Side-chain changes in an antibody Fv against a DUF2442 domain

The target was a DUF2442 domain-containing protein from Acidobacteriota.

Target sequence: MIKIIEARALSPYRLYVKFSDGEEGEIDLSALAGQGVFAAWNDPEFFKRVHISSTGRSLEWGNLIDLCADSLYMSLTGQSPQELFPKLAHEGMRA

Starting Fv, with the heavy and light chains each numbered sequentially: VH: QVQLQQSGPELEKPGASVKISCKASGYTFTDHFINWVKQSHGKSLEWIGLIEPELGVRSYNQKFRGKATLTVDKSSSTAYMDLLSLTSEDSAVYFCARESSKDFSFDYWGSGTPVTVSS VL: DIELTQSPAIMSASPGEKVTMTCSASSSIKSVHWYQQKSGTSPKRWIYDTSKLESGVPGRFSGSGSGNSYSLTISSVEAEDDATYYCQQNTNAYITFGSGTKVEIK

Computed backbone of the complex, before any changes:
């Protein structure tokens, strides 16, 4: 089961993330900024307070917004852990 | 001709889980948020949460955190909602709805999925 | 959470009457959206951005308001207007719906 092990906000509306299998990269959330509920990210102090959930299975901004590890992983790599390695996805590792 | 086709009615026991699907067609799936709404007794509408399908970013009504889990499968243009640890209070009709990117109204709604929880 | 209070909960009207229903927000919001739901069907977008009519909505419907107070008016009701109308806000916070106004046509 893939987990997020590092995350930090970069300016503007970008994140650095690292996963338990060693994959890492940056993701750009600027296309969502200002849209509906994501207008909350227009406050840069709110965006900077992103944190990894206690299980490592999501990024969270307060109780308002979250981004699950699998979706984030697919965005960075273009591949689903379950699709490539179904057994590994159940156990949280990409090979 | 935007359509949101939901999975059929569910009859479940207390403590079970259910997964409701919402298959989108007639538009680019990743261009619009998908929202989920609970309607109890054919009256009140409660917003459950939303998912942005390209990146998988989510927002939940606090009341439904831990109860509902929202996911998408981009390859099939399908949104899913899992309801966990069902009780009789979860008996309702559940809708998916597409959010307009311009005004953030719900411009298209699915047909609804009735969920009945019986003991 | 921004609470939306709709009033009245239920109203009866005869064809040709003017009806107005309200949606009050617990704090100031930018706009509301209105949905019509007939028995046994899904809600339909009816009025969006406070005052814009969805395609196909009769001109007898109008929406107005700002800040904390919004309304939907039917200038001369018809039998087909028998439905429940829900207001909704979607700001940069949680999305909420009003409890609905059921319009019954005599």
């Amino acid at each position: 089961m893939i987990k997020i092990i590092e995350a930090r906000a970069l300016s503007p509306y970008r994140l650095y993330v690292k996963f338990s299998d060693g994959e890492e990269g940056e993701i750009d959330l600027s296309a969502l900024a200002g849209q509906g509920v994501f207008a909350a990210w227009n406050d840069p102090e709110f965006f900077k307070r992103v944190h990894i959930s206690s299980t490592g299975r999501s990024l969270e901004w307060g109780n308002l917004i979250d981004l699950c590890a699998d979706s984030l992983y697919m965005s960075l790599t273009g591949q689903s852990p379950q699709e490539l390695f179904p057994k590994l996805a159940h156990e949280g590792m990409r090979a | 001709q935007v359509q949101l086709q939901q999975s059929g009615p569910e009859l479940e026991k207390p403590g079970a889980s259910v997964k409701i699907s919402c298959k989108a067609s007639g538009y680019t799936f990743t261009d619009h948020f998908i929202n989920w709404v609970k309607q109890s007794h054919g009256k009140s509408l409660e917003w459950i949460g939303l998912i942005e399908p390209e990146l998988g970013v989510r927002s939940y009504n606090q009341k439904f955190r831990g109860k509902a889990t929202l996911t998408v499968d981009k390859s099939s243009s399908t949104a899913y909602m899992d309801l966990l640890s069902l009780t009789s209070e979860d008996s309702a009709v559940y809708f998916c709805a597409r959010e307009s990117s311009k005004d953030f109204s719900f411009d298209y709604w699915g047909s609804g999925t009735p969920v009945t929880v019986s003991s | 959470d921004i609470e939306l209070t709709q009033s009245p909960a239920i109203m009866s009207a005869s064809p040709g009457e003017k009806v107005t229903m309200t949606c009050s927000a617990s704090s100031s919001i930018k706009s509301v959206h209105w949905y019509q739901q007939k028995s046994g069907t899904s809600p339909k977008r009816w009025i969006y951005d406070t005052s814009k009519l969805e395609s196909g909505v009769p001109g007898r419907f109008s929406g107005s308001g700002s800040g904390n107070s919004y309304s939907l008016t039917i200038s001369s009701v018809e039998a087909e207007d028998d439905a429940t109308y829900y207001c909704q806000q979607n700001t940069n916070a949680y999305i909420t719906f009003g409890s609905g106004t059921k319009v019954e046509i005599k």

All structures and binding outcomes described here were computed, not measured.

The first design changed heavy leucine 55 to asparagine in CDR-H2. The leucine had grazed a largely nonpolar patch that included the target's Ile27, Leu29, Leu32 and Leu67. The variant was predicted to bind worse than the starting Fv, which remained the incumbent, the best design so far. It could not be placed reliably on the target, but a polar amide was probably a poor partner for these hydrocarbon side chains.

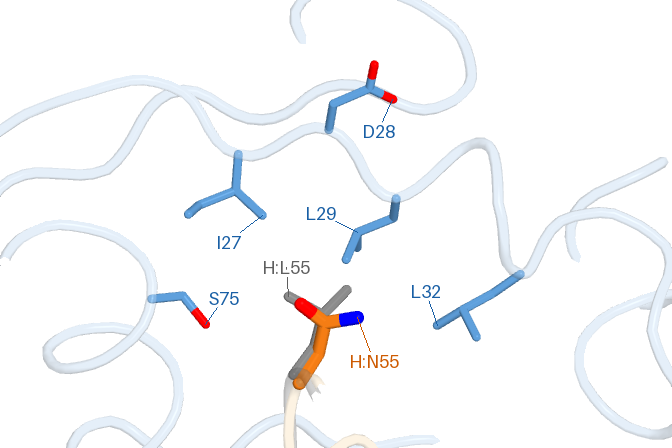
Heavy leucine 55 to asparagine near the target's Ile27, Leu29 and Leu32, with the old side chain in gray, the new one in orange and target residues in blue. In every panel, a dashed line is a polar contact in that particular model; only those that persist from model to model count as bonds in the text.

The next design changed heavy arginine 58 to lysine and light tyrosine 94 to leucine. The arginine, in CDR-H2, had held Asp66 on a target strand through packing, a salt bridge and a backbone-to-backbone hydrogen bond. The tyrosine, in CDR-L3, had rested on the target's Leu64. Predicted binding deteriorated sharply, and the pair was dropped. No dependable pose emerged. Lysine keeps the charge but lacks arginine's broad guanidinium group, a possible explanation that this design could not separate from loss of the tyrosine.

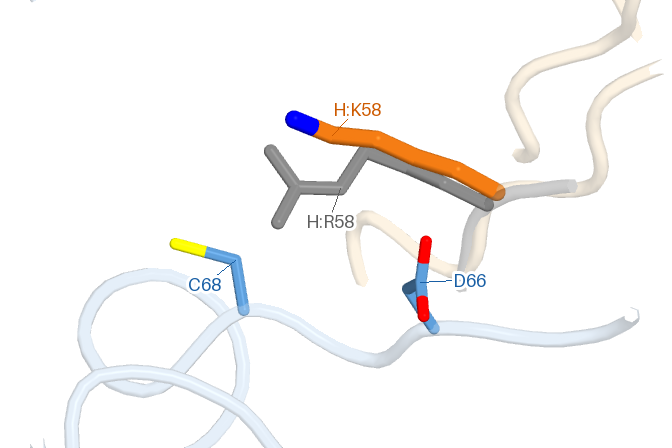
Heavy arginine 58 to lysine, with the target's Asp66 and Cys68.

Heavy glycine 56, which lay just within reach of the target's Asp66, Leu67 and Ser71, was changed to leucine. The change appeared detrimental to predicted binding and was not kept. The leucine did pack on Ser71, so an added contact was not enough. Glycine may have allowed a close approach or a turn in CDR-H2 that a bulkier residue hindered.

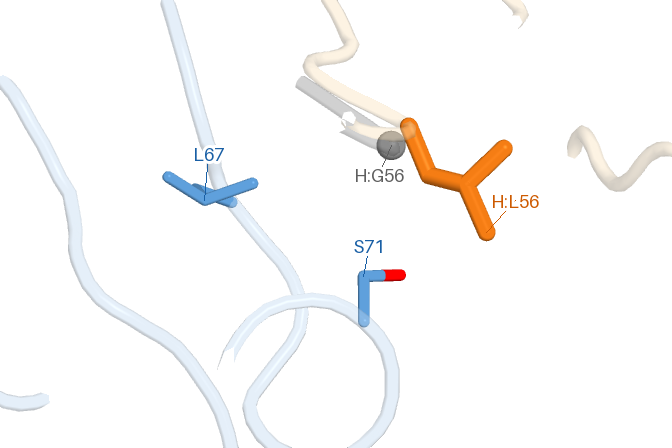
Heavy glycine 56 to leucine, with the target's Leu67 and Ser71.

Heavy serine 59 to leucine was paired with light asparagine 92 to phenylalanine. The serine had packed on the target's Val37 and hydrogen-bonded to its Leu64 backbone, while the asparagine had skimmed target residues Gly36, Val37, Ala39 and Ala40. Against the incumbent, this variant was predicted to be much the weaker binder and was set aside. Its placement was uncertain. Leucine cannot supply a side-chain hydrogen bond, and both replacements added bulk, so either might have been responsible.

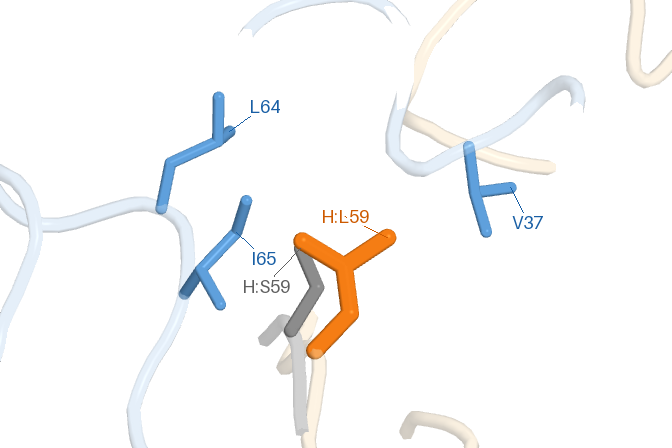
Heavy serine 59 to leucine, with the target's Val37, Leu64 and Ile65.

Another design changed heavy phenylalanine 33 to proline in CDR-H1 and heavy serine 101 to lysine in CDR-H3. The phenylalanine had lain against the target's Leu32, Gln35 and Phe38, whereas the serine had no lasting contact. The variant was predicted to bind better and became the incumbent. Neither new residue touched the target consistently, and heavy Leu50 lost its packing on the target's Phe38. The contacts did not explain the gain, and neither change could be credited alone.

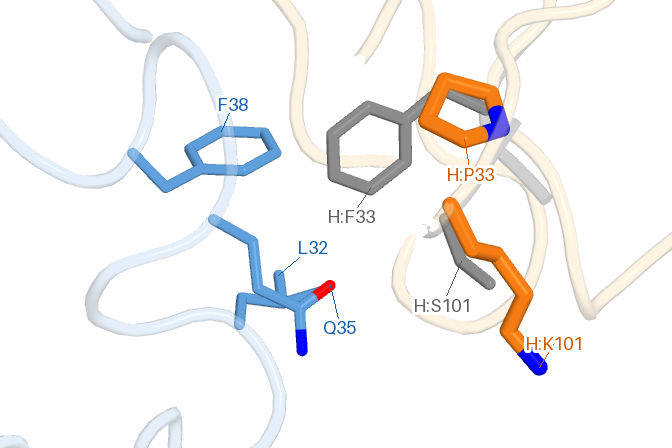
Heavy phenylalanine 33 to proline and serine 101 to lysine, with the target's Leu32, Gln35 and Phe38.

On this background, heavy leucine 55 was changed to lysine and heavy arginine 58 to glycine. The leucine had been packing on the target's Leu32, and the arginine gripping its Asp66. Computed binding fell far below the incumbent's, and both changes were discarded. The model found no trustworthy pose. A charge beside the nonpolar patch and removal of the salt-bridging side chain were both plausible causes.

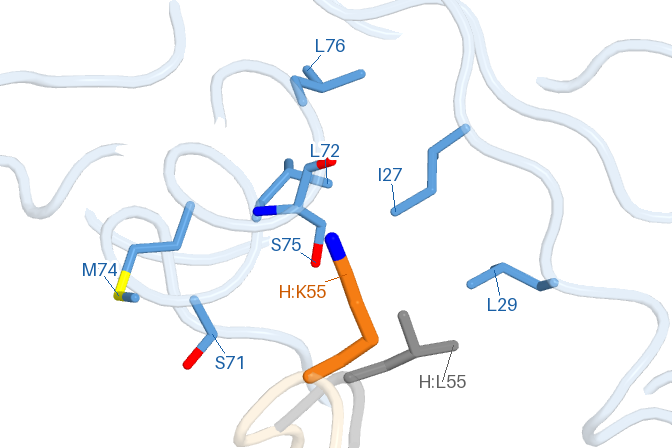
Heavy leucine 55 to lysine, laid onto the earlier design's pose, with target residues including Ile27, Leu29, Ser71 and Ser75.

Heavy leucine 50 to tyrosine was combined with heavy glycine 56 to arginine. The leucine, in CDR-H2, had packed on the target's Val37, and the glycine had brushed its Asp66, Leu67, Cys68 and Ser71. The pair appeared severely detrimental to predicted binding and was not retained. With no reliable pose, crowding could only be suspected. It would fit the earlier result with leucine at heavy 56, although the tyrosine may also have contributed.

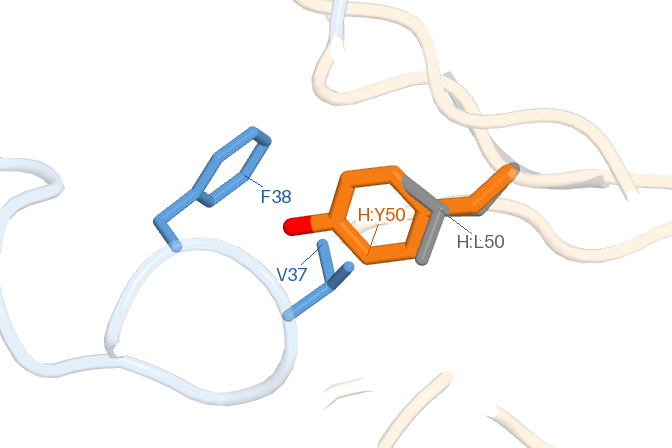
Heavy leucine 50 to tyrosine, laid onto the earlier design's pose, with the target's Val37 and Phe38.

Heavy arginine 58 to lysine was tried again, now with heavy phenylalanine 104 to tryptophan. The arginine had engaged the target's Asp66, and the phenylalanine, in CDR-H3, had covered Gln35 and Gly36 in a target loop. The variant was predicted to be a far weaker binder than the incumbent, which stood. Lysine preserved the backbone hydrogen bond to Asp66 but lost the salt bridge and packing, while tryptophan extended its coverage to the target's Gly34. Heavy Leu50 regained the target's Phe38, and heavy Leu55 left its Leu32. The missing salt bridge seemed the likeliest cost.

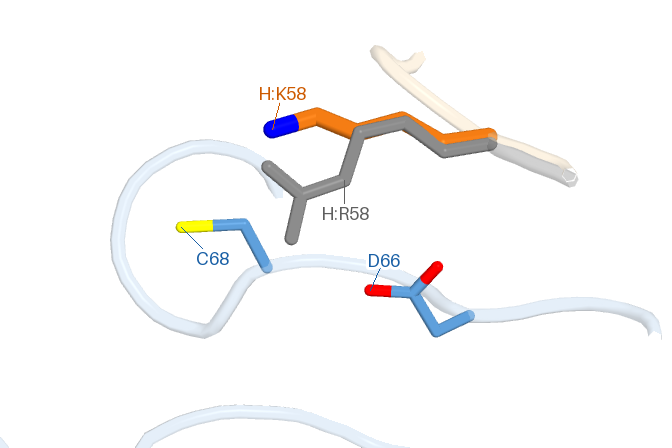
Heavy arginine 58 to lysine, with the target's Asp66 and Cys68.

Heavy phenylalanine 104, lying on the target's Gln35 and Gly36, was then changed to tryptophan alone. This variant was predicted to bind about as well as the incumbent and did not replace it. Tryptophan packed on the same residues, so the larger ring evidently added little. Its neutrality pointed to the lysine as the main liability in the preceding design.

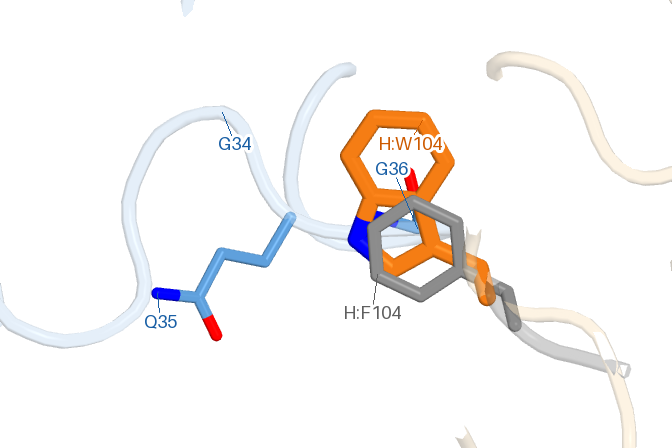
Heavy phenylalanine 104 to tryptophan, with the target's Gly34, Gln35 and Gly36.

Heavy glutamate 52 to glutamine was next paired with heavy arginine 58 to lysine. The glutamate, in CDR-H2, had packed on the target's Leu32 and Phe38, and the arginine had bridged to its Asp66. Modelled binding deteriorated, and the incumbent stayed. Glutamine kept the glutamate's packing, but lysine again retained only the backbone hydrogen bond. Heavy Leu55 traded its contact with the target's Leu32 for a backbone hydrogen bond to its Ser71. The recurring loss of the salt bridge suggested that positive charge alone was insufficient at heavy 58.

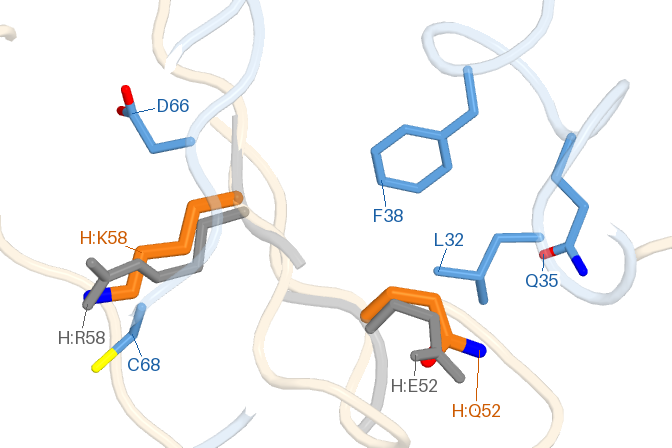
Heavy glutamate 52 to glutamine and arginine 58 to lysine, with the target's Leu32, Phe38 and Asp66.

The following design changed heavy leucine 55 to phenylalanine and light alanine 93 to serine. The leucine had rested on the target's Leu32, and the alanine, in CDR-L3, on its Leu64. The pair appeared beneficial to predicted binding, and both changes entered the new incumbent. Serine kept the alanine's contact, while phenylalanine spread across the target's Ile27, Leu29 and Leu32. Fuller coverage of this hydrophobic patch would explain the gain and fit the losses in designs with asparagine or lysine there, although the phenylalanine was never tested alone.

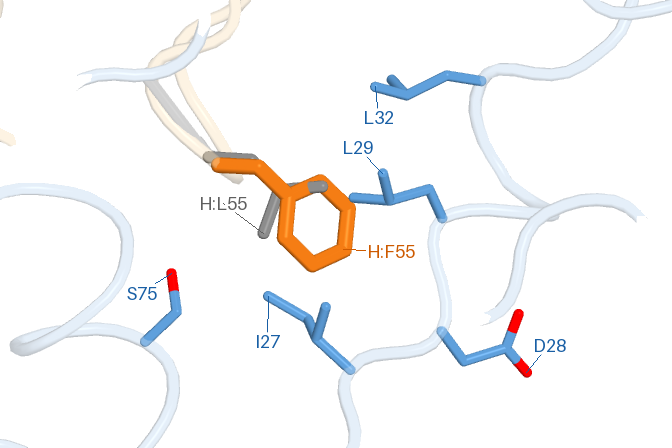
Heavy leucine 55 to phenylalanine, with the target's Ile27, Leu29 and Leu32.

Light isoleucine 95, a CDR-L3 residue with no persistent target contact, was changed to leucine. The variant was predicted to be about as good a binder as the incumbent and was not carried forward. Leucine also stayed clear of the target, which probably made the exchange of isomers immaterial.

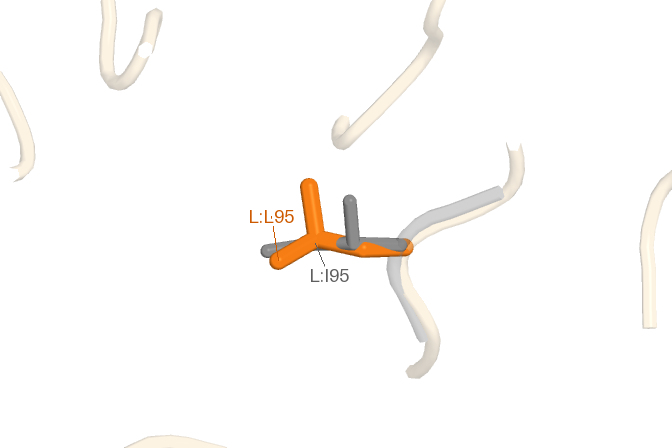
Light isoleucine 95 to leucine, with no target residue close enough to be drawn.

Heavy glutamate 52 to tryptophan was combined with heavy valine 57 to isoleucine. Both original residues had packed on the target's Leu32 and Phe38, and the valine, also in CDR-H2, had reached its Trp41 and Leu67 as well. The variant was predicted to bind much worse and was dropped. Tryptophan touched Leu32 but not Phe38, and isoleucine gained Leu29 while losing Trp41. Heavy Phe55 lost the target's Leu32 and picked up its Ser75, and heavy Gln62 lost the target's Asn63. The combined bulk may have shifted the loop out of a close fit.

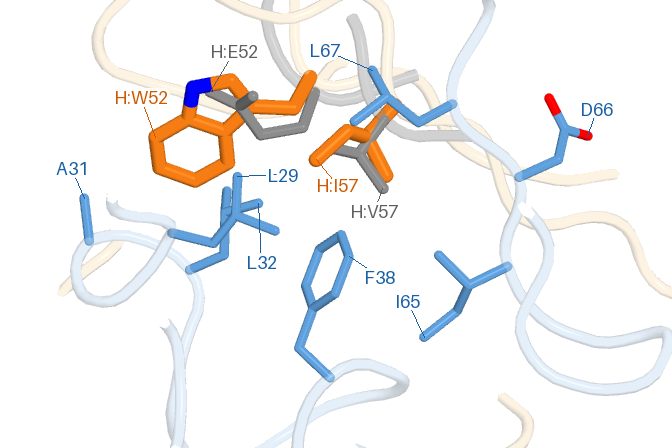
Heavy glutamate 52 to tryptophan and valine 57 to isoleucine, with target residues including Leu29, Leu32, Phe38 and Leu67.

Another design changed heavy phenylalanine 55 to glutamate and heavy valine 57 to aspartate. Between them, the old residues had covered the target's Ile27, Leu29, Leu32, Phe38, Trp41 and Leu67. Predicted binding deteriorated steeply, leaving the incumbent in place. No convincing pose was obtained. Burying carboxylates against a hydrophobic surface would be costly, and the target's nearby Asp66 may have added repulsion.

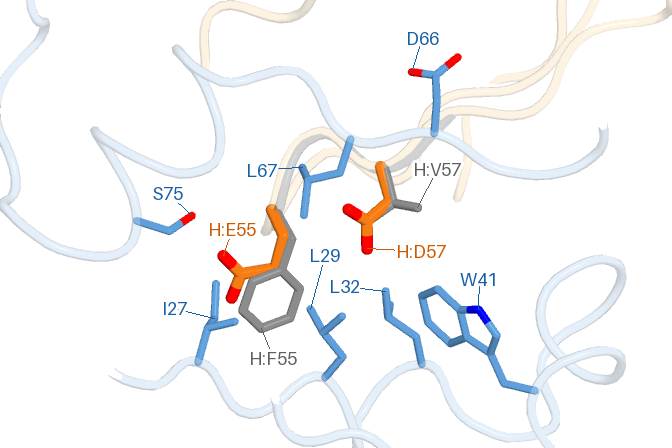
Heavy phenylalanine 55 to glutamate and valine 57 to aspartate, laid onto the earlier design's pose, with target residues including Ile27, Leu32, Trp41 and Leu67.

Heavy proline 33 to serine was paired with light tyrosine 94 to valine. The proline had made no regular contact, and the tyrosine had packed on the target's Leu64. Together the changes appeared inconsequential for predicted binding, and neither was adopted. Neither new residue held a contact with the target. Unless opposing effects cancelled, neither the proline nor the tyrosine's packing was essential, which cast further suspicion on the lysine in the second design.

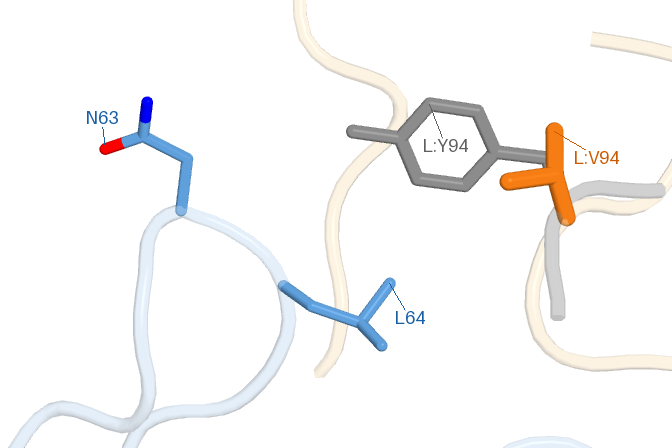
Light tyrosine 94 to valine, with the target's Asn63 and Leu64.

Heavy phenylalanine 104, still packed on the target's Gln35 and Gly36, was changed to glycine. The variant was predicted to be a stronger binder than the incumbent and replaced it. Glycine only grazed Gln35, but light Asn92 now packed on the target's Ala39, and light Tyr94 hydrogen-bonded to its Asn63 backbone. Removing the ring may have let the light chain settle closer, which would also explain why exchanging it for tryptophan had brought no gain.

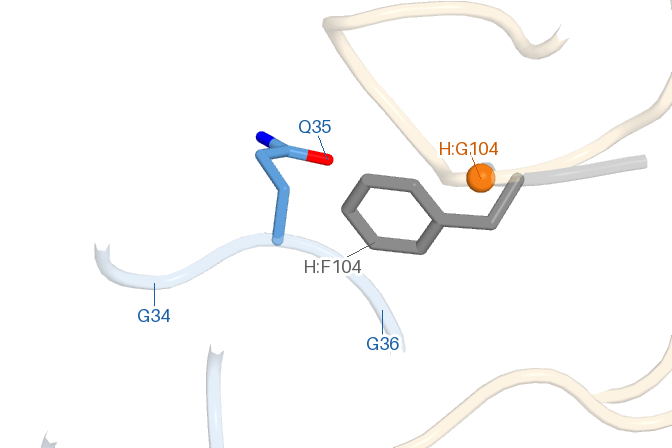
Heavy phenylalanine 104 to glycine, with the target's Gly34, Gln35 and Gly36.

This design was the best overall, with a confidently modelled interface and predicted binding far better than at the start. It carried heavy Pro33, Phe55, Lys101 and Gly104, together with light Ser93.

Final sequence: VH: QVQLQQSGPELEKPGASVKISCKASGYTFTDHPINWVKQSHGKSLEWIGLIEPEFGVRSYNQKFRGKATLTVDKSSSTAYMDLLSLTSEDSAVYFCARESKKDGSFDYWGSGTPVTVSS VL: DIELTQSPAIMSASPGEKVTMTCSASSSIKSVHWYQQKSGTSPKRWIYDTSKLESGVPGRFSGSGSGNSYSLTISSVEAEDDATYYCQQNTNSYITFGSGTKVEIK

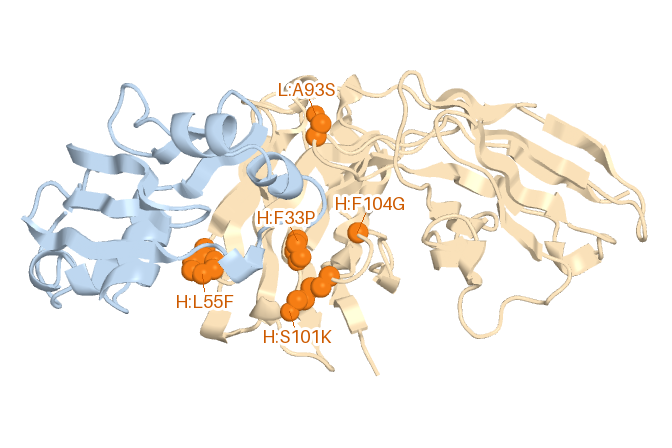
The whole final complex, with the target in pale blue, the binder in pale orange and side chains that differ from the start as orange spheres.

For this target, the predictions favored an interface carried by CDR-H2. Its hydrophobic side had phenylalanine at heavy 55 over the target's Ile27, Leu29 and Leu32, and a compact valine at heavy 57 against its Leu32, Phe38, Trp41 and Leu67. Heavy Leu50 and Glu52 added packing around the target's Phe38. On the polar side, the models preferred arginine at heavy 58, bound to the target's Asp66 through both backbone and side chain, and retained serine at heavy 59, hydrogen-bonded to the target's Leu64 backbone. Glycine was favored at heavy 56 and 104. In the final model, heavy Arg65 from the framework also engaged the target's Asp66 and Asn63, the heavy Lys101 backbone bonded to its Gln35, and light Asn92 and Tyr94 met its Ala39, Asn63 and Leu64.

The predictions argued against polar or charged side chains at heavy 55 and 57, replacement of heavy Arg58 even by lysine, and bulk at heavy 56. Larger residues at heavy 50, 52, 57 and 59 or light 92 also warranted caution, although these were tried only in pairs.